Biochemist: How does an 88-residue minibinder hold a surface that mixes oily side chains with charged ones? The target is an EthD domain-containing protein from Pleosporales.

Target sequence: MLPLFTVLIFGFRAANITHAEYKDHYDNVHVPLAKSIAGSAWPISHTRHYYGGNASLAAISAPMEWDSMAVLTFKDETHAFKFNYILGLPEAAARIHGDEKHFMAEGSPKMVVIGTDTSITKA

Starting design: KIKGKPNLTREELYYMLKSLQRQAGLVFAVAKSPTAELGYEMMEDTLEYLERLKLPEEFKKMVRELRESINDSKEFRRKLKEFLKKAS

Computed backbone of the complex, before any changes:
Amino acid sequence: MLPLFTVLIFGFRAANITHAEYKDHYDNVHVPLAKSIAGSAWPISHTRHYYGGNASLAAISAPMEWDSMAVLTFKDETHAFKFNYILGLPEAAARIHGDEKHFMAEGSPKMVVIGTDTSITKA
Amino acid sequence: KIKGKPNLTREELYYMLKSLQRQAGLVFAVAKSPTAELGYEMMEDTLEYLERLKLPEEFKKMVRELRESINDSKEFRRKLKEFLKKAS
């Protein structure tokens, strides 16, 4: 079994939007845009976990600084390299970072490279 | 080889530098891996494109300095952070 290559993306919502607006834009505007640009380089999965928008859950949770944590899994390092390279091409970078201004705070997003340093214990 | 317009607005340049920062972060994180060479090749391709742009001389110098430091991750990161501040 080959370990997947994992990258985490922590997102921080812009000051003037709600958690619902942040999630809506990320899910329905930003991700489709990035997917259309990436084409065949899109990660195997792009899972977004949103924190703070459900008041009941937030009330029983530890406070966190981020509003979303995305888990991106890639086949290998090469897949991840291609993804970042393609999204960094001139027109792509302008579209991606230009769209980020609509829902992301300054300094967002922040990338954390886990790589294959992943352990799984199943039930 | 990247193909694109010969001039970028300051905002477009800033966005490319942010993307380069992300590329570099990923490549440097796995620099000892045999596959890191592909990552470095992609970074060089991006930097070659930046060198072809019609930029103010200060920015042209900064691109050259980034390229010269590609194998020194601490220096590359420091210079790119400085470049981002000046391009912002």

Structural biologist: It has to cover the nonpolar patches while leaving polar groups a partner or access to water. The binder's first two helices lie against a helical stretch of the target, roughly E77 to K101, and nearby strand residues such as F5 and V113. All structures and outcomes here are computed by a prediction model, with nothing measured in a lab.

Biochemist: If the starting binder acquires V30H and D45W, which way does binding move?

Structural biologist: Far downward in the prediction. V30 sits against the target's F5, E77 and F81, while D45 hydrogen-bonds to its Y85. The variant cannot be placed reliably, so either a polar ring among aromatics or a lost hydrogen bond could be responsible.

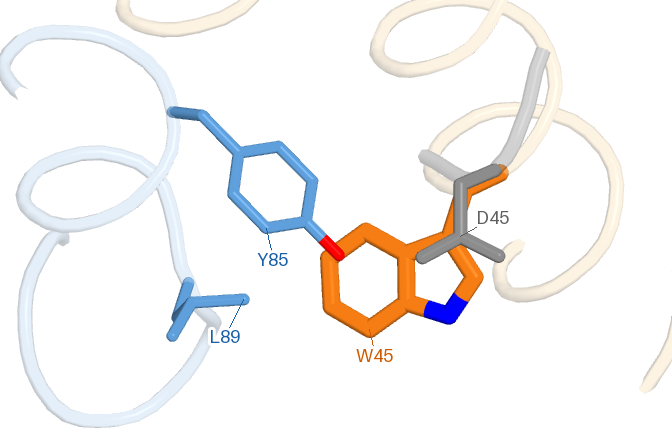
D45W laid onto the earlier pose near Y85 and L89, with the old side chain gray, the new one orange and target residues blue. Throughout, dashed lines are the polar contacts of just the one model drawn; the text counts only contacts that most of the models share.

Biochemist: Is Y15D enhancing, neutral or detrimental?

Structural biologist: About neutral for predicted affinity, and it is not kept. In helix 1, Y15 touches the target's A93, A94, H97 and G98. Aspartate retains all but G98, suggesting that the ring is dispensable.

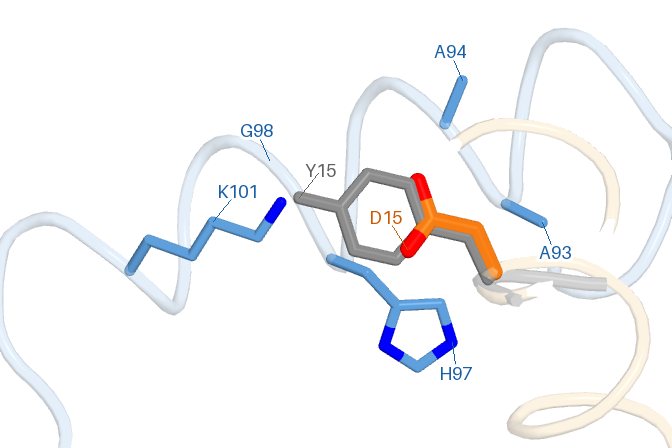
Y15D beside target A93, A94, H97, G98 and K101.

Biochemist: Does A31R weaken or strengthen binding?

Structural biologist: It is predicted to strengthen it, making this the best design so far. Neither alanine nor arginine at this loop position has a steady target contact, so the contacts leave the gain unexplained.

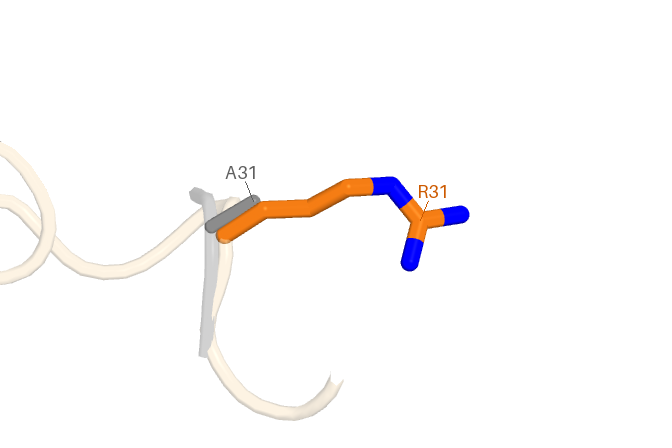
A31R, with no target residue close enough to draw.

Biochemist: With R31 in place, does the trial of Y15N and M16Y gain or lose affinity?

Structural biologist: It loses a great deal of modelled affinity. Y16 extends methionine's contact with target P90 to G88 and L89, but N15 keeps only H97, giving up A93, A94, G98 and a hydrogen bond to K101. The binder's D45 also loses its bond to Y85. Neither mutation can be blamed separately.

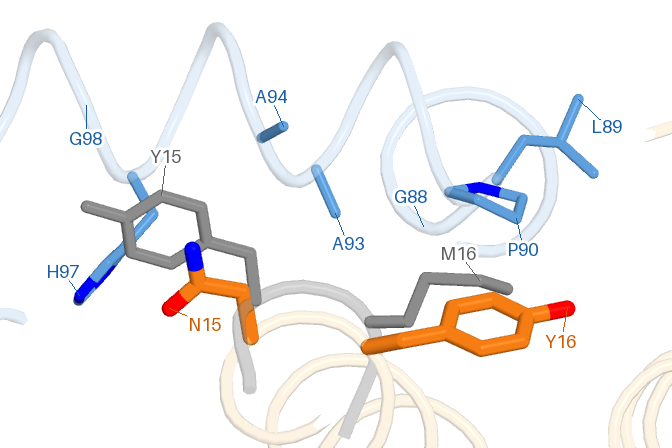
Y15N and M16Y near target G88, P90, A93 and H97.

Biochemist: Would A36F with G39V hurt the binder's grip?

Structural biologist: Yes, the predicted grip is far weaker. Both original helix 2 residues just graze the target's F81, and A36 also brushes E77. No dependable binding arrangement emerges for the variant; perhaps the added bulk does not fit.

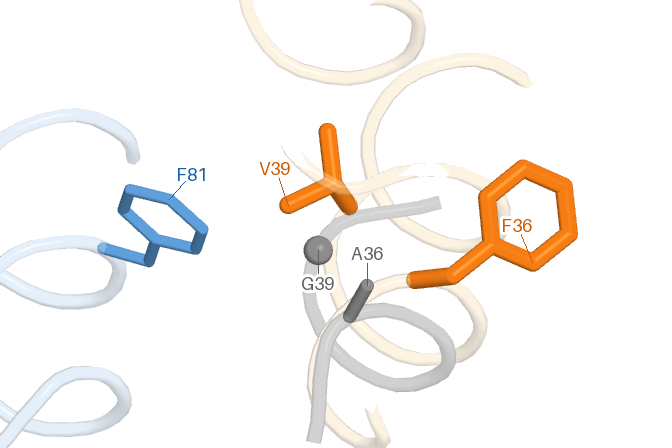
A36F and G39V beside target F81.

Biochemist: So if I introduce S19N and L26I, does binding go down?

Structural biologist: Yes, it is expected to drop. N19 preserves serine's contact with target G88 and hydrogen bond to H97. I26 keeps leucine's partners, F5, A80, F81 and V113, and adds N84. However, the binder's Y15 loses A94 and G98, and L38 loses F81, so these helix 1 mutations may shift the fit.

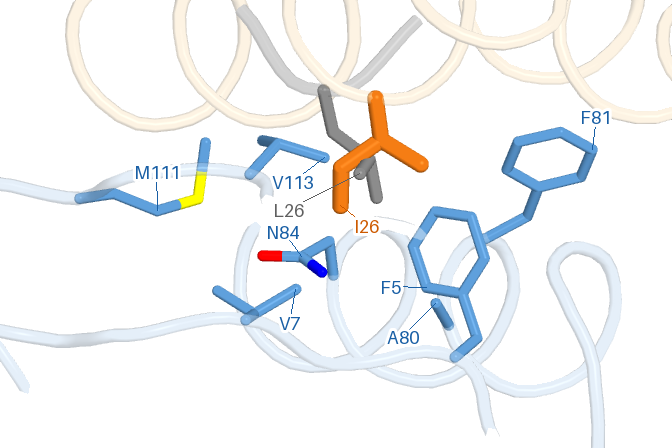
L26I among target F5, A80, F81, N84 and V113.

Biochemist: Suppose the best design so far acquires R22W and T35S. Where does binding go?

Structural biologist: Upward, the model says, and both mutations carry forward. Here R22, in helix 1, touches only the target's M111, whereas tryptophan reaches I9, P109 and M111, nonpolar partners suited to a broad ring. S35, in helix 2, keeps threonine's hydrogen bond to E77 and also rests against it, though binder L38 loses F81. Tryptophan is a plausible source of the gain, but no trial isolates it.

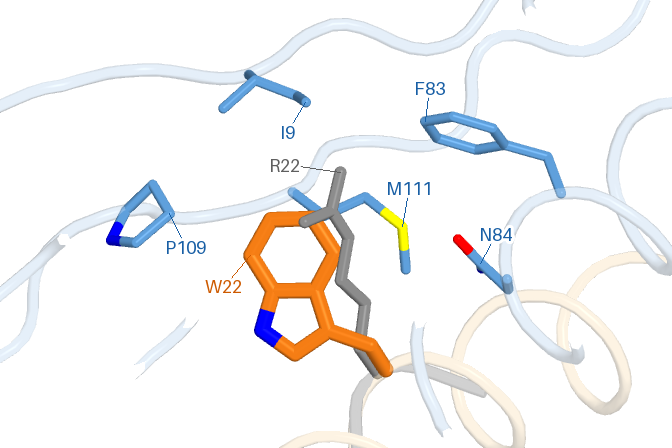
R22W near target I9, P109 and M111.

Biochemist: How would you classify A36I?

Structural biologist: Detrimental to computed affinity. Like alanine, isoleucine only skims the target's F81. Binder Q23 and S33 pick up contacts, but V30 loses E77 and S35 loses its hydrogen bond to it. I infer that bulk here disturbs the neighbors, consistent with the A36F trial.

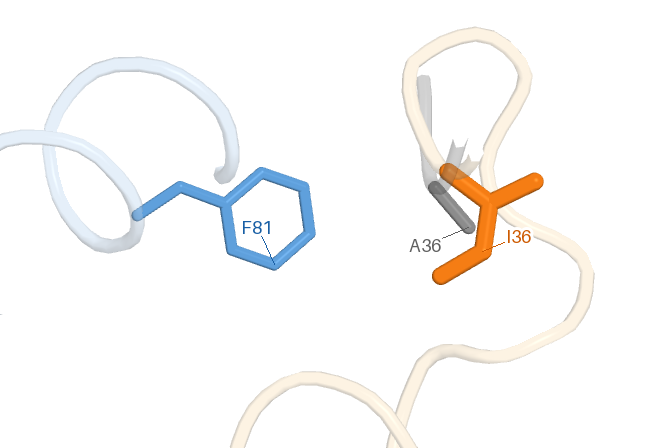
A36I beside target F81.

Biochemist: Is binding stronger or weaker with Y15W?

Structural biologist: Much weaker, as predicted. Tyrosine lies along the target's A93, A94, H97, G98 and K101; tryptophan keeps only H97. The binder's K18 and S19 lose their contact and hydrogen bond, respectively, with H97, and I2 loses P90. The larger ring probably sits poorly against this helix.

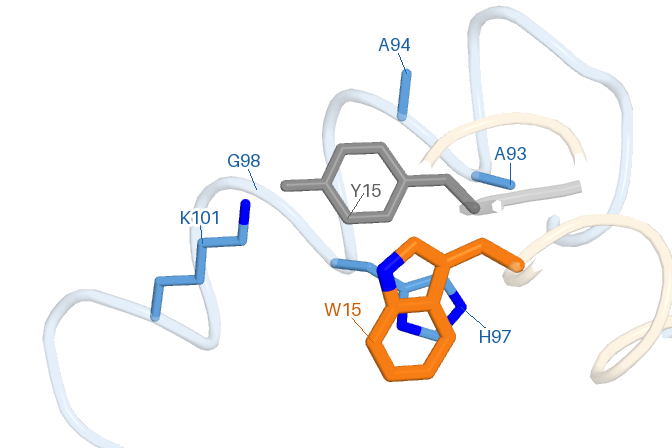
Y15W beside target A93, A94, H97, G98 and K101.

Biochemist: Does the variant with M16L and S19F gain or lose affinity?

Structural biologist: The modelled loss is large. Leucine gives up methionine's contact with target P90 and only brushes G88. F19 meets L87, G88 and A93 but cannot make serine's hydrogen bond to H97. Either loss may outweigh the new nonpolar contact.

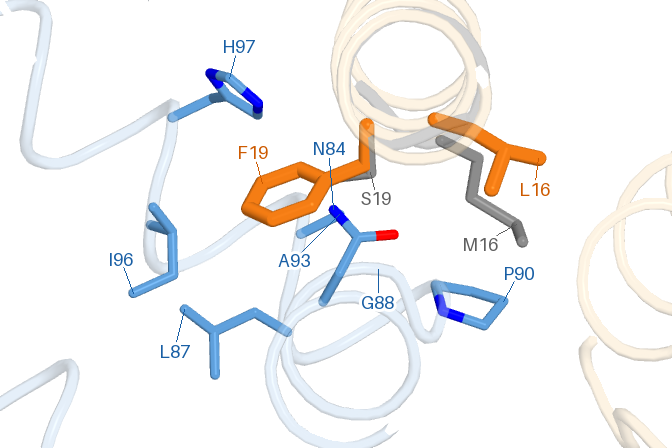
M16L and S19F near target L87, G88, P90, A93 and H97.

Biochemist: Does I2L harm the grip on the target?

Structural biologist: Yes, it should weaken it, according to the model. From the N-terminal loop, I2 touches the target's Y85, L89 and P90. Leucine misses P90, although binder Y15 gains a hydrogen bond to K101. The side chains are isomers, so shape probably matters here.

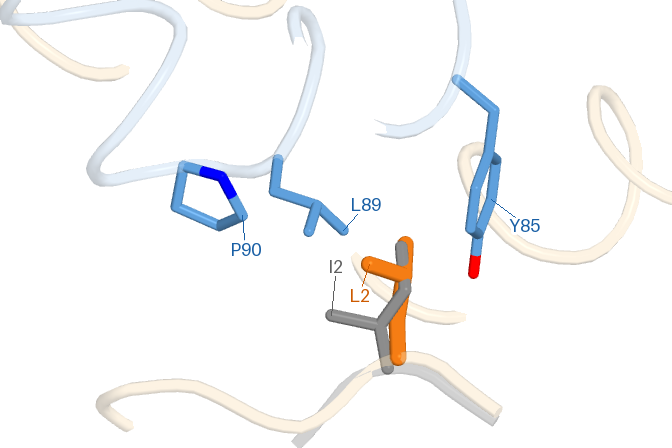
I2L beside target Y85, L89 and P90.

Biochemist: If I put in Q23N and A29R, does binding fall?

Structural biologist: Yes, predicted binding falls sharply. In helix 1, Q23 only grazes the target's N84 and Y85, while asparagine settles against N84. R29 touches V113, as alanine does. A charge beside valine might be costly, but these contacts do not explain so large a drop.

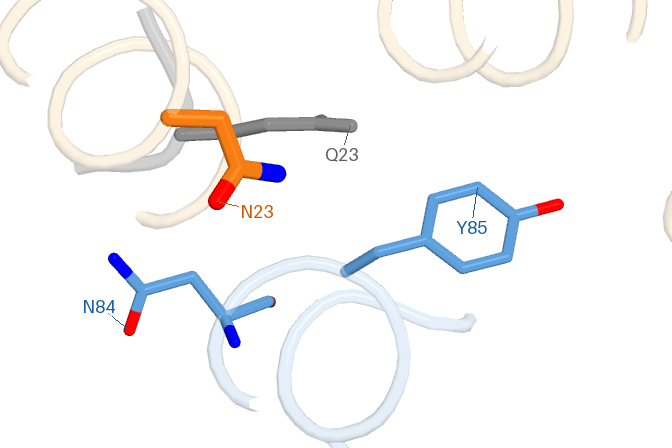
Q23N beside target N84 and Y85.

Biochemist: Which direction would binding take with I2V and L26Q?

Structural biologist: Steeply downward, by prediction. V2 keeps isoleucine's partners and adds a backbone hydrogen bond to target Y85. Q26 retains V113, meets V7 and M111, and hydrogen-bonds to N84, but abandons F5, A80 and F81. Putting an amide in that oily patch is the likelier cause, though it is not tested alone.

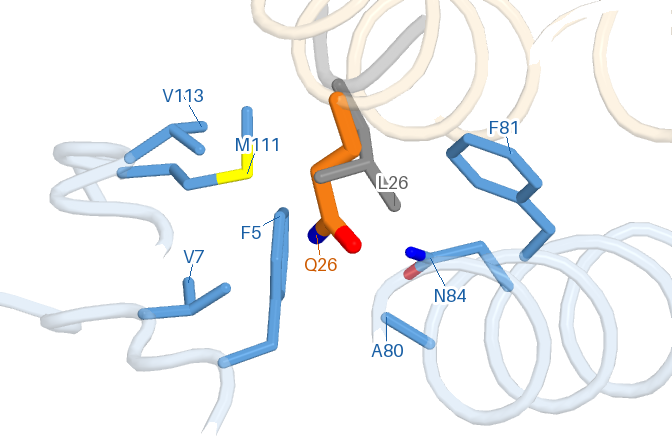
L26Q among target F5, V7, A80, F81, N84 and V113.

Biochemist: Are Y15D and L38I together enhancing, neutral or detrimental?

Structural biologist: Enhancing, in the prediction, and both join the best design so far. D15 holds the target's A93, A94 and H97 while releasing G98 and K101. In helix 2, L38 touches only T78, whereas isoleucine also reaches F81. Y15D alone is neutral on the starting design, which points toward I38, but the background has changed.

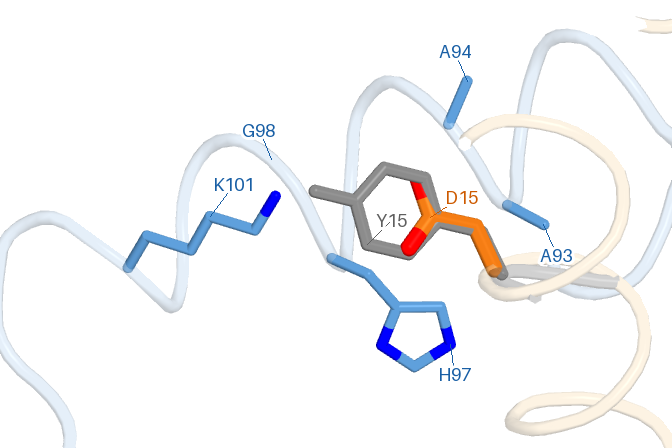
Y15D near target A93, A94, H97, G98 and K101.

Biochemist: Do E37K and N71F strengthen or weaken binding?

Structural biologist: Neither; predicted binding is about steady, and they are not kept. Position 37 in helix 2 and position 71 in a loop make no consistent target contact before or after. The binder's D15 gains a backbone hydrogen bond to H97, without evident benefit.

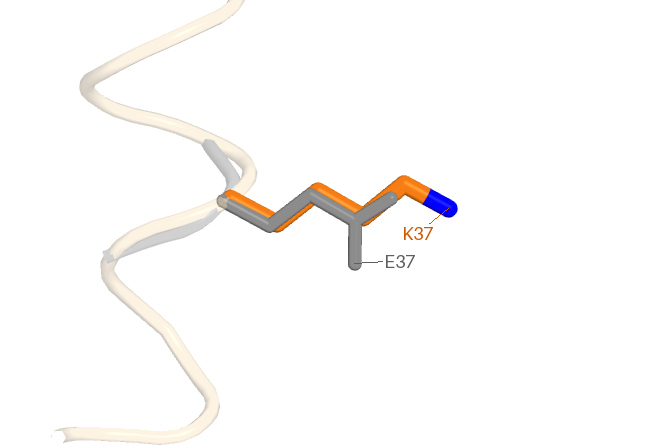
E37K, with no target residue near enough to show.

Biochemist: Is affinity gained or lost with M16T and M42L?

Structural biologist: Lost, the computation suggests. L42, in helix 2, keeps methionine's partners on the target, F81, K82 and Y85. The shorter T16 trades a firm contact with P90 for glancing ones with G88, P90 and A93. That may be the cost, but the mutations are not separated.

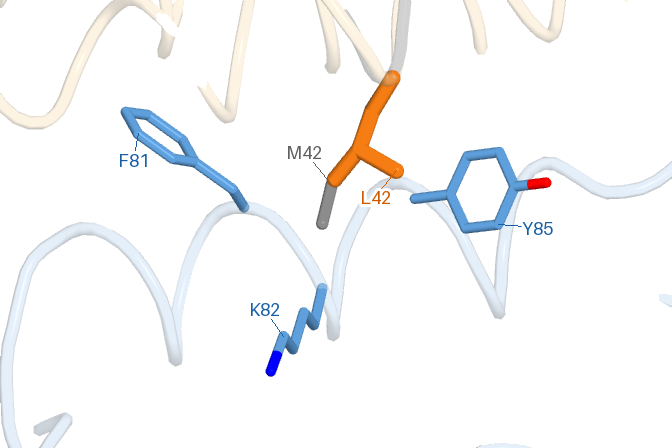
M42L beside target F81, K82 and Y85.

Biochemist: Would E12L with D15I hurt the grip?

Structural biologist: Yes, the expected weakening is large. Position 12, in helix 1, has no steady target contact either way. I15 keeps A93 and A94 but loses H97. Despite new contacts from binder L26, S35 and M42, I2 loses Y85 and L89, and S19 loses G88. Either mutation could be shifting the binder.

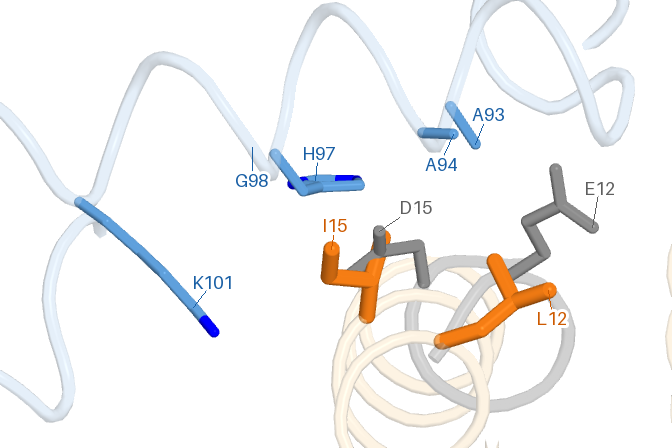
E12L and D15I near target A93, A94, H97 and K101.

Biochemist: Which design comes out best overall?

Structural biologist: The one carrying Y15D, R22W, A31R, T35S and L38I. Its predicted binding is far better than the start's, with a confidently modelled interface.

Final design: KIKGKPNLTREELYDMLKSLQWQAGLVFAVRKSPSAEIGYEMMEDTLEYLERLKLPEEFKKMVRELRESINDSKEFRRKLKEFLKKAS

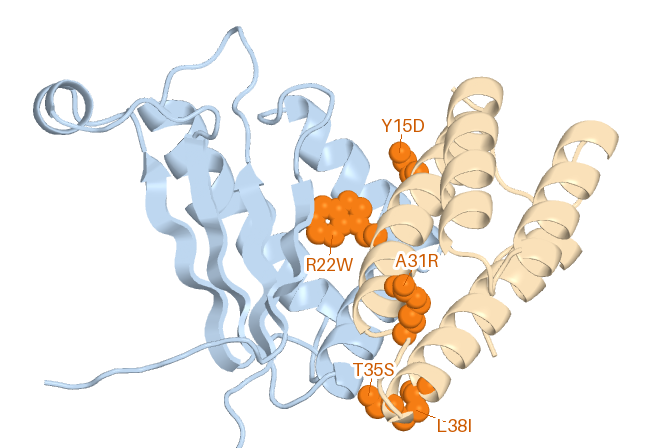
The final complex, with the target pale blue, the binder pale orange and side chains that differ from the start as orange spheres.

Biochemist: What does this target want from a binder?

Structural biologist: The predictions favor a nonpolar center. Binder L26, V27, V30, I38 and M42 surround the target's F81, with L26 also reaching F5 and V113. W22 covers I9, P109 and M111, while I2, M16 and Y49 meet P90.

Around that center, they favor small polar partners: S19 for the target's H97, S33 and S35 for E77, and D45 for Y85, with E11 forming a salt bridge to K101. Position 15 accepts tyrosine or aspartate, both spanning A93, A94 and H97. R31 is favored for reasons the contacts do not reveal.

They disfavor tryptophan at 15, leucine at 2 and added bulk at 36. With less certainty, since the evidence comes from paired mutations, they also argue against replacing M16 or S19 and against polar side chains at 26 or 30.